Client: How does a binder cover a patch of aromatic and aliphatic side chains while satisfying the charges around it? My target is a protein listed as RNA signal recognition particle, from Pseudomonadota.

Target sequence: MSFIDGFVLAVPTANKQAFRDQATFAAKVFIEHGALRVIECWGEEVTEGEKTDFLRAVQAKDDETVMFSWIEWPSRAARDAGNDKVANDPRMQPDAKEQRHFDGTRMIYGGFSPLLDVRAT

Starting minibinder: MSESERESVEAERKLFRKMIKILRREKEENRRLGLSPELDEKFKELIENLELMEKNPNYSPAYMHLILSLFDRLRREFYELR

Computed backbone of the complex, before any changes:
């Protein structure tokens, strides 16, 4: 059964391209270590709710955009093994020359089993 | 770098220092109680990763999520053995 690592975060709107570049590179490393898919969505129509919404969930500031992202793995075991390998991959080590792209302390995240997985043909 | 970004970087560094302190304490307890050599290596690896992130918090969201997930998993494994 597939397994999903999901996360929501706020990214400074001005940093969109730098975020895309860093995320694209990181996604390749995850795929090489067994992830099936990496999707990172830039918020475009994120609506304020009556009680809650994506903006409140991550304490988004006026100059930030909400990202909605996930990594699909073929199984929980594949995810655990793959995450261990990515964590130790030297390509993921921070580069002092790269720009700061988001505040990780406000990110929310979790692991999910698909309750329903229906695909178009 | 804006003032908001500087505040965010410092907040993350504070978080990583707190996580490192927790892991060091749990690693020492794991060693003292002789629970698991495998966990000892996992503690070492995660602490090293967090130390690099604390020095330069410039990483992808997916990597941040990964490290947080590993932190949660490692602590759960530790307390199951204890």
């Amino acid at each position: 059964m597939s397994f999903i690592d999901g996360f929501v975060l706020a990214v400074p709107t001005a940093n969109k391209q730098a975020f895309r570049d860093q995320a694209t590179f990181a996604a390749k490393v995850f795929i090489e270590h067994g992830a099936l898919r990496v999707i990172e969505c830039w918020g475009e129509e994120v609506t304020e709710g009556e009680k809650t919404d994506f903006l409140r969930a991550v304490q988004a500031k006026d100059d930030e955009t909400v990202m909605f992202s996930w990594i699909e793995w073929p199984s929980r075991a594949a995810r655990d093994a793959g995450n261990d390998k990515v964590a130790n991959d030297p390509r993921m080590q921070p580069d002092a020359k790269e720009q700061r792209h988001f505040d990780g302390t406000r990110m929310i995240y979790g692991g999910f089993s698909p309750l329903l997985d229906v695909r178009a043909t | 770098m804006s003032e908001s970004e500087r505040e965010s970087v410092e907040a993350e560094r504070k978080l990583f220092r707190k996580m490192i302190k927790i892991l060091r304490r749990e690693k020492e307890e794991n060693r003292r109680l002789g629970l698991s050599p495998e966990l000892d290596e996992k503690f070492k690896e995660l602490i090293e990763n967090l130390e690099l992130m604390e020095k330069n918090p410039n990483y992808s969201p997916a990597y941040m999520h990964l490290i947080l997930s590993l932190f949660d998993r490692l602590r759960r494994e530790f307390y199951e053995l204890r």

Consultant: It must match both shape and polarity. All structures and binding effects here are computed estimates, untested by experiment. Each mutant pairs two binder substitutions, so individual contributions are inferences.

Client: Binder N56 touches target P94, D95 and A96; binder Y63 meets target M92 and the A87 backbone. Do N to W at position 56 and Y to D at 63 favour binding?

Consultant: They disfavour predicted binding. No reliable pose emerges, but aspartate plausibly suits that nonpolar surface poorly.

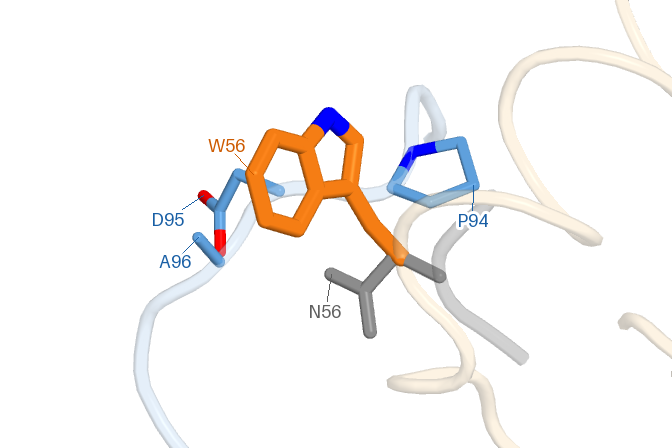
N to W at 56 beside target P94, D95 and A96, with the old side chain gray, the new orange and target residues blue. The close-ups each come from a single predicted structure, whose polar contacts are dashed; the text counts only contacts that most of the models share.

Client: Binder D72 hydrogen-bonds to target Y109. Plainly, does D to I at position 72, with N to G at 56, help or harm?

Consultant: It harms predicted binding. The binder's placement is uncertain; a lost hydrogen bond or floppier loop could be responsible.

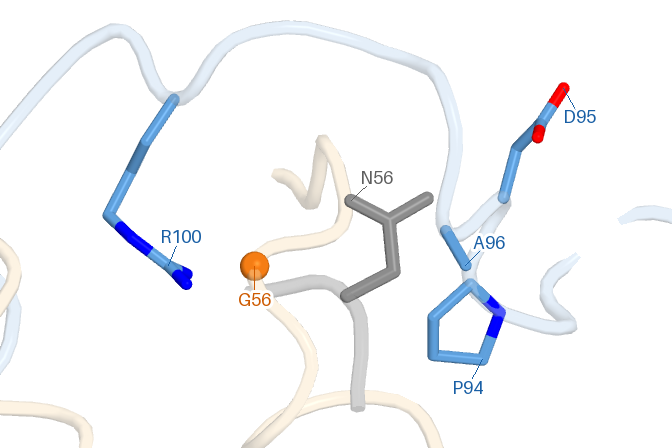
N to G at 56, near target P94, D95 and A96.

Client: Binder Y59 touches target F102, and binder H65 touches target D5, F7 and Y109. Do Y to F at position 59 and H to Y at 65 cost anything?

Consultant: No, predicted binding holds, and we keep the starting design. The phenylalanine adds target P94; the tyrosine hydrogen-bonds to target D5 and R79 but leaves F7, perhaps an even trade.

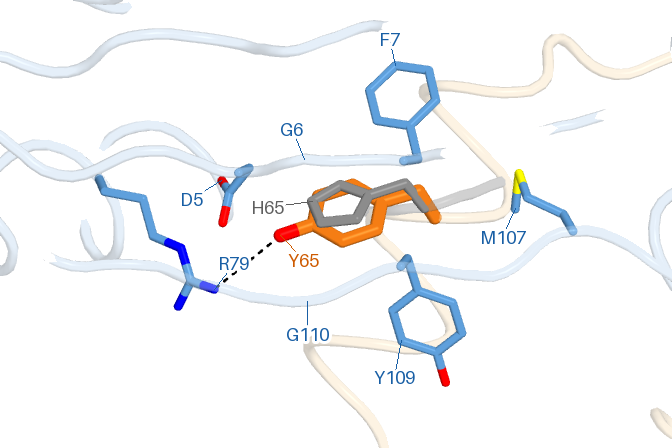
H to Y at 65, among target D5, F7, R79 and Y109.

Client: Binder E45 hydrogen-bonds to target N88; binder L66 rests against target F30, N83, V86 and A87. Do E to V at position 45 and L to W at 66 weaken binding?

Consultant: Yes, it is predicted weaker. With no dependable pose, I can only suspect that tryptophan is too bulky, or that the hydrogen bond is missed.

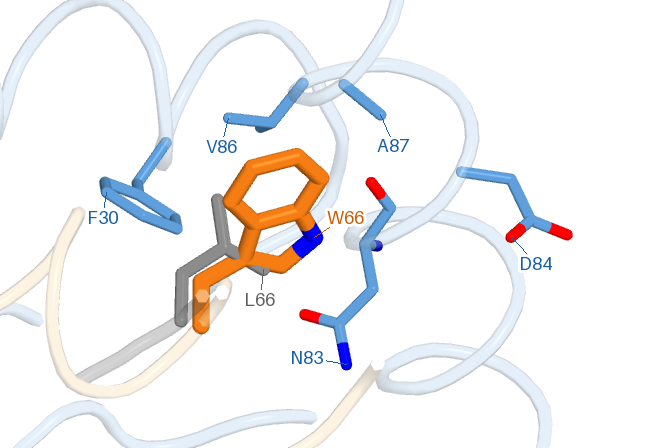
L to W at 66, near target F30, N83 and V86.

Client: Binder P61 sits against target F7, L9, F19 and F102; binder L70 grazes target N83, D84 and A87. Comment on P to A at position 61 with L to V at 70.

Consultant: They favour predicted binding, making this the best design so far. Alanine retains target F19 and F102, valine stays peripheral, and binder K42 gains a salt bridge to target D84. Smaller side chains may let helix 3 settle better.

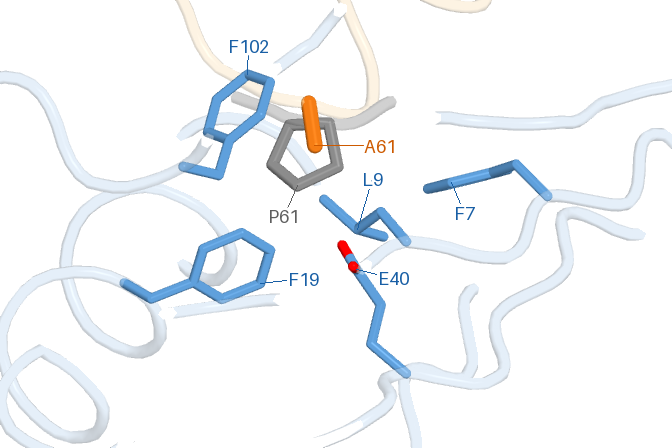
P to A at 61, facing target F7, L9, F19 and F102.

Client: Binder R73 pairs with target D80 and D84. Does R to K at position 73 help or harm, alongside L to K at 66, by target F30?

Consultant: The pair harms predicted binding greatly. Binder K73 loses both salt bridges. Binder K66 reaches target D5, but placing its charge beside target F30 and R79 is probably costly.

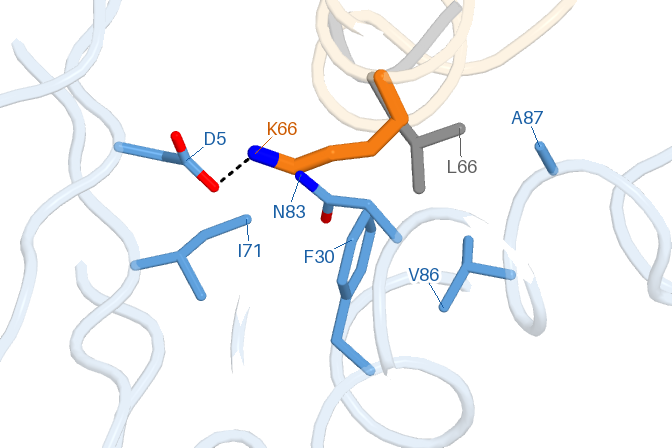
L to K at 66, near target D5, F30 and N83.

Client: Binder K42 pairs with target D84, and binder N56 now touches only target P94. Is there a cost to K to R at position 42 with N to I at 56?

Consultant: None is predicted, nor a gain, so neither is kept. Isoleucine adds target D95 and A96, possibly offsetting the salt bridge that arginine drops.

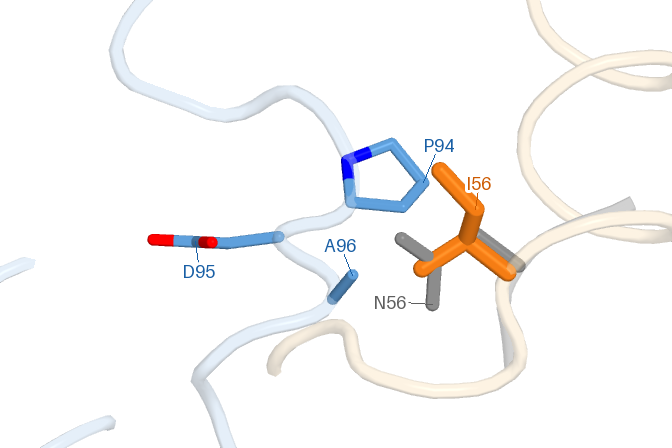
N to I at 56, beside target P94, D95 and A96.

Client: Binder N56 and Y59 both touch target P94, the latter also F102. Do N to Y at position 56 and Y to Q at 59 weaken binding?

Consultant: No, it is predicted stronger, and both carry forward. The new tyrosine lies along target P94, D95 and A96, while glutamine makes little contact. Binder N58 shifts its contacts too, so the whole loop may sit better.

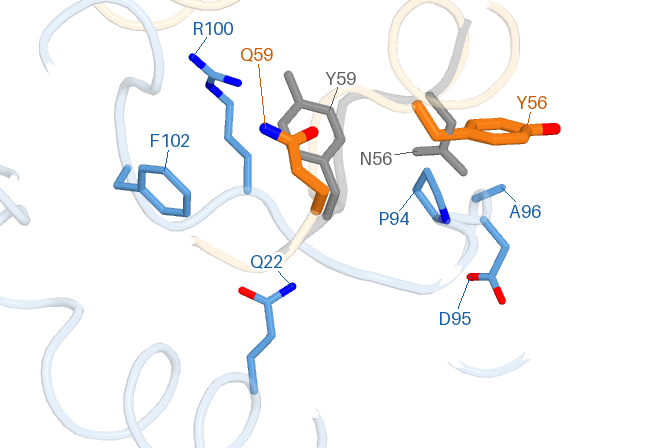
N to Y at 56 and Y to Q at 59, near target P94, A96 and F102.

Client: Binder A11 skims target T105, and binder L66 still faces target F30. Do A to R at position 11 and L to A at 66 favour or disfavour binding?

Consultant: They strongly favour predicted binding, and this becomes the best design so far. Arginine forms a salt bridge from helix 1 to target D103. Alanine retains target F30, N83 and V86, and binder H65 gains a hydrogen bond to target D5. Charge pairing and relieved crowding may both contribute.

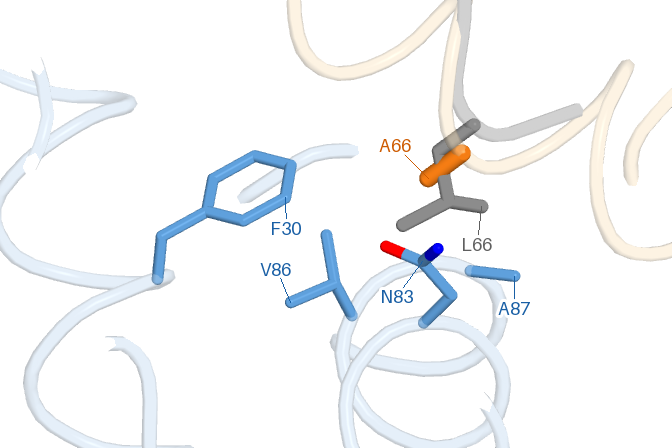
L to A at 66, facing target F30, N83 and V86.

Client: Binder M53 touches target P94; binder A61 occupies the hydrophobic cluster around target F19. Do M to Y at position 53 and A to I at 61 help or harm?

Consultant: They harm predicted binding severely. Tyrosine keeps target P94 and isoleucine adds target M107, but binder E45 loses target N88. The branched side chain may wedge the partners apart.

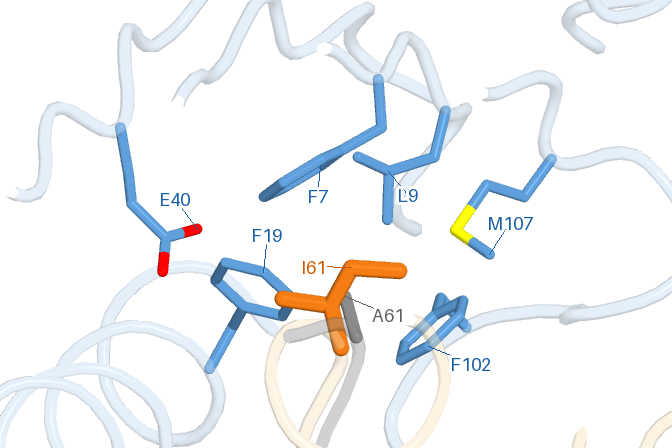
A to I at 61, among target F7, F19, F102 and M107.

Client: Binder R11 pairs with target D103, and binder A62 touches target F30. Do R to Q at position 11 and A to Y at 62 cost us?

Consultant: Yes, much predicted binding is lost. The salt bridge disappears. Tyrosine reaches target F7, E40 and I71, yet binder A61 loses target F7 and L9, suggesting that bulk displaces its neighbour.

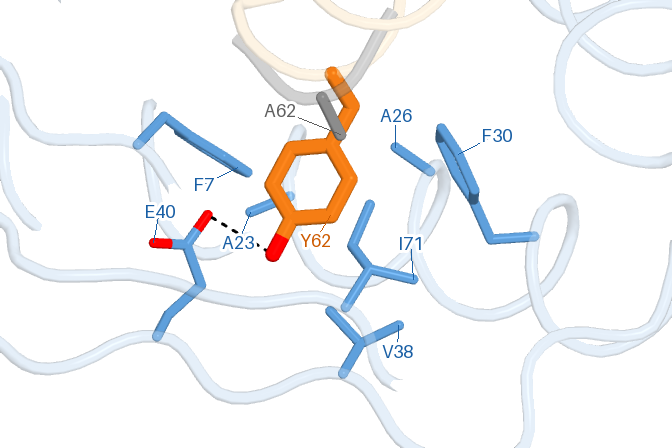
A to Y at 62, among target F7, F30, E40 and I71.

Client: Binder E12 pairs with target R100 and bonds to the G104 backbone; binder Q59 brushes target P94. Do E to Y at position 12 and Q to R at 59 weaken binding?

Consultant: Yes, it is predicted far weaker. Tyrosine keeps the backbone bond but forfeits the salt bridge. Arginine pairs with target E98, apparently not enough to repay a loosened hold on target R100.

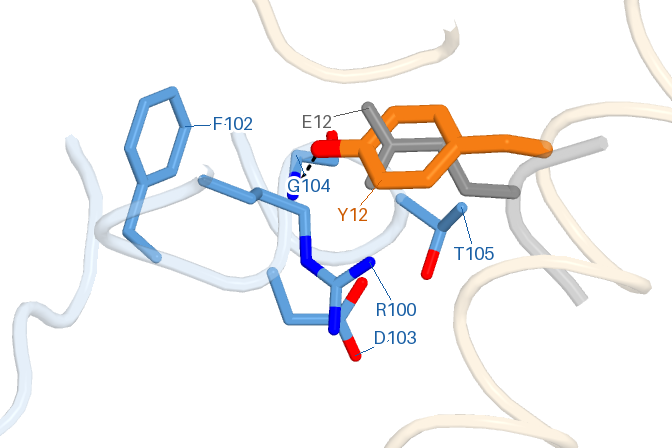
E to Y at 12, near target R100, G104 and T105.

Client: Binder P57's backbone bonds to target R100; binder Y63 contacts target V86, A87 and M92. Comment on P to W at position 57 with Y to L at 63.

Consultant: They strongly disfavour predicted binding. Tryptophan preserves the backbone bond, but leucine keeps only target M92. Losing tyrosine's reach and hydrogen bond probably matters, as might losing proline's rigidity.

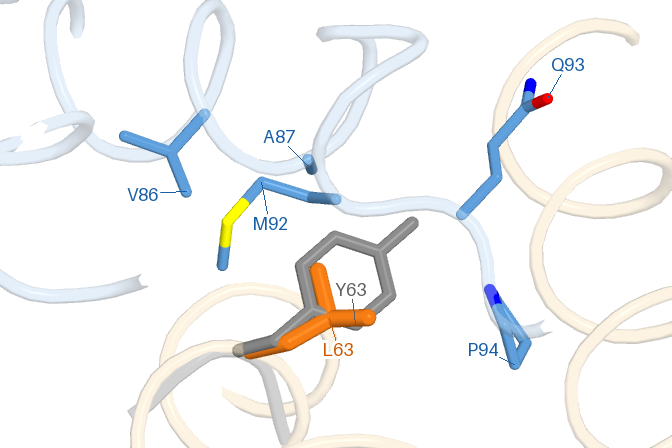
Y to L at 63, beside target V86, A87 and M92.

Client: Binder L68 touches target Y109; binder R73 touches target D80 and pairs with D84. Do L to Y at position 68 and R to Y at 73 help or harm?

Consultant: They harm predicted binding greatly. Binder Y68 adds target M107, but binder Y73 cannot form a salt bridge, the likelier problem beside two aspartates.

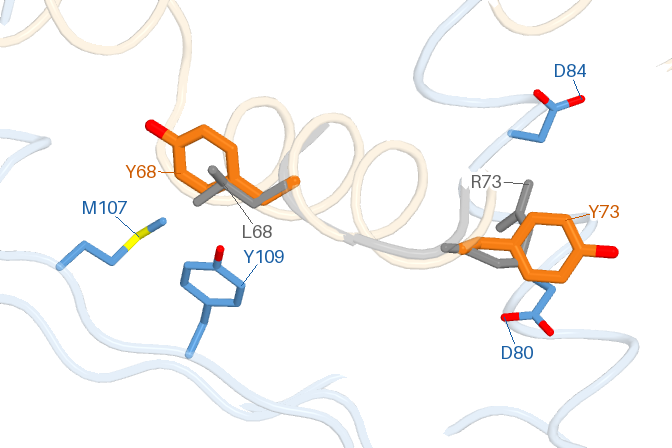
L to Y at 68 and R to Y at 73, near target D80, D84, M107 and Y109.

Client: Does Q to S at position 59, which grazes target F102, cost anything with L to W at 68, against target Y109?

Consultant: No, predicted binding holds, though neither is adopted. Both keep similar contacts, suggesting that position 68 has room for bulk.

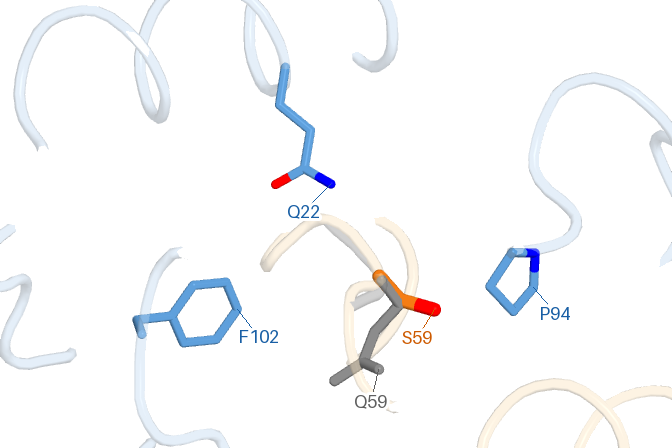
Q to S at 59, near target Q22, P94 and F102.

Client: Binder Y56 covers target P94 through A96; binder M64 touches target G104 and M107. Do Y to N at position 56 and M to Y at 64 weaken binding?

Consultant: No, predicted binding is about unchanged, and the mutant is set aside. Asparagine touches only target A96, while the new tyrosine bonds to the target's G104 backbone, possibly compensating.

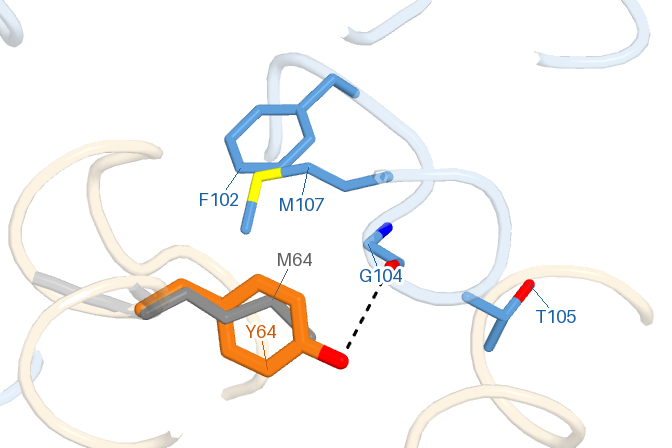
M to Y at 64, beside target G104 and M107.

Client: Which design ranks best overall?

Consultant: The binder carrying R11, Y56, Q59, A61, A66 and V70, predicted to bind far better than the start.

Its sequence: MSESERESVERERKLFRKMIKILRREKEENRRLGLSPELDEKFKELIENLELMEKYPNQSAAYMHAILSVFDRLRREFYELR

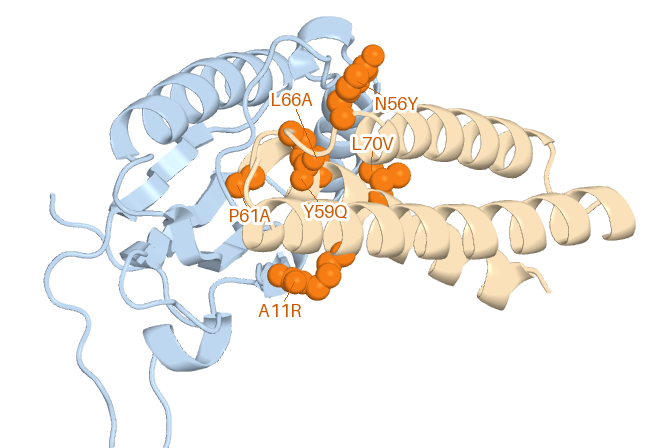
The final complex, with the target pale blue, the binder pale orange and substituted side chains as orange spheres.

Client: What does this target want from a binder?

Consultant: The predictions favour alanines at binder positions 61, 62 and 66, where helix 3 meets the target's phenylalanines, and tyrosine at 63 for packing and a backbone hydrogen bond. Around that core, they favour complementary charges: binder R11, E12 and R73 against target D103, R100 and D84, respectively.

Binder positions 56, 59, 64, 65 and 68 appear more tolerant. Although no substitution is assessed alone, the predictions argue against bulk at 61, 62 or 66, charge at 63 or 66, and removing those salt bridges, even when new contacts appear elsewhere.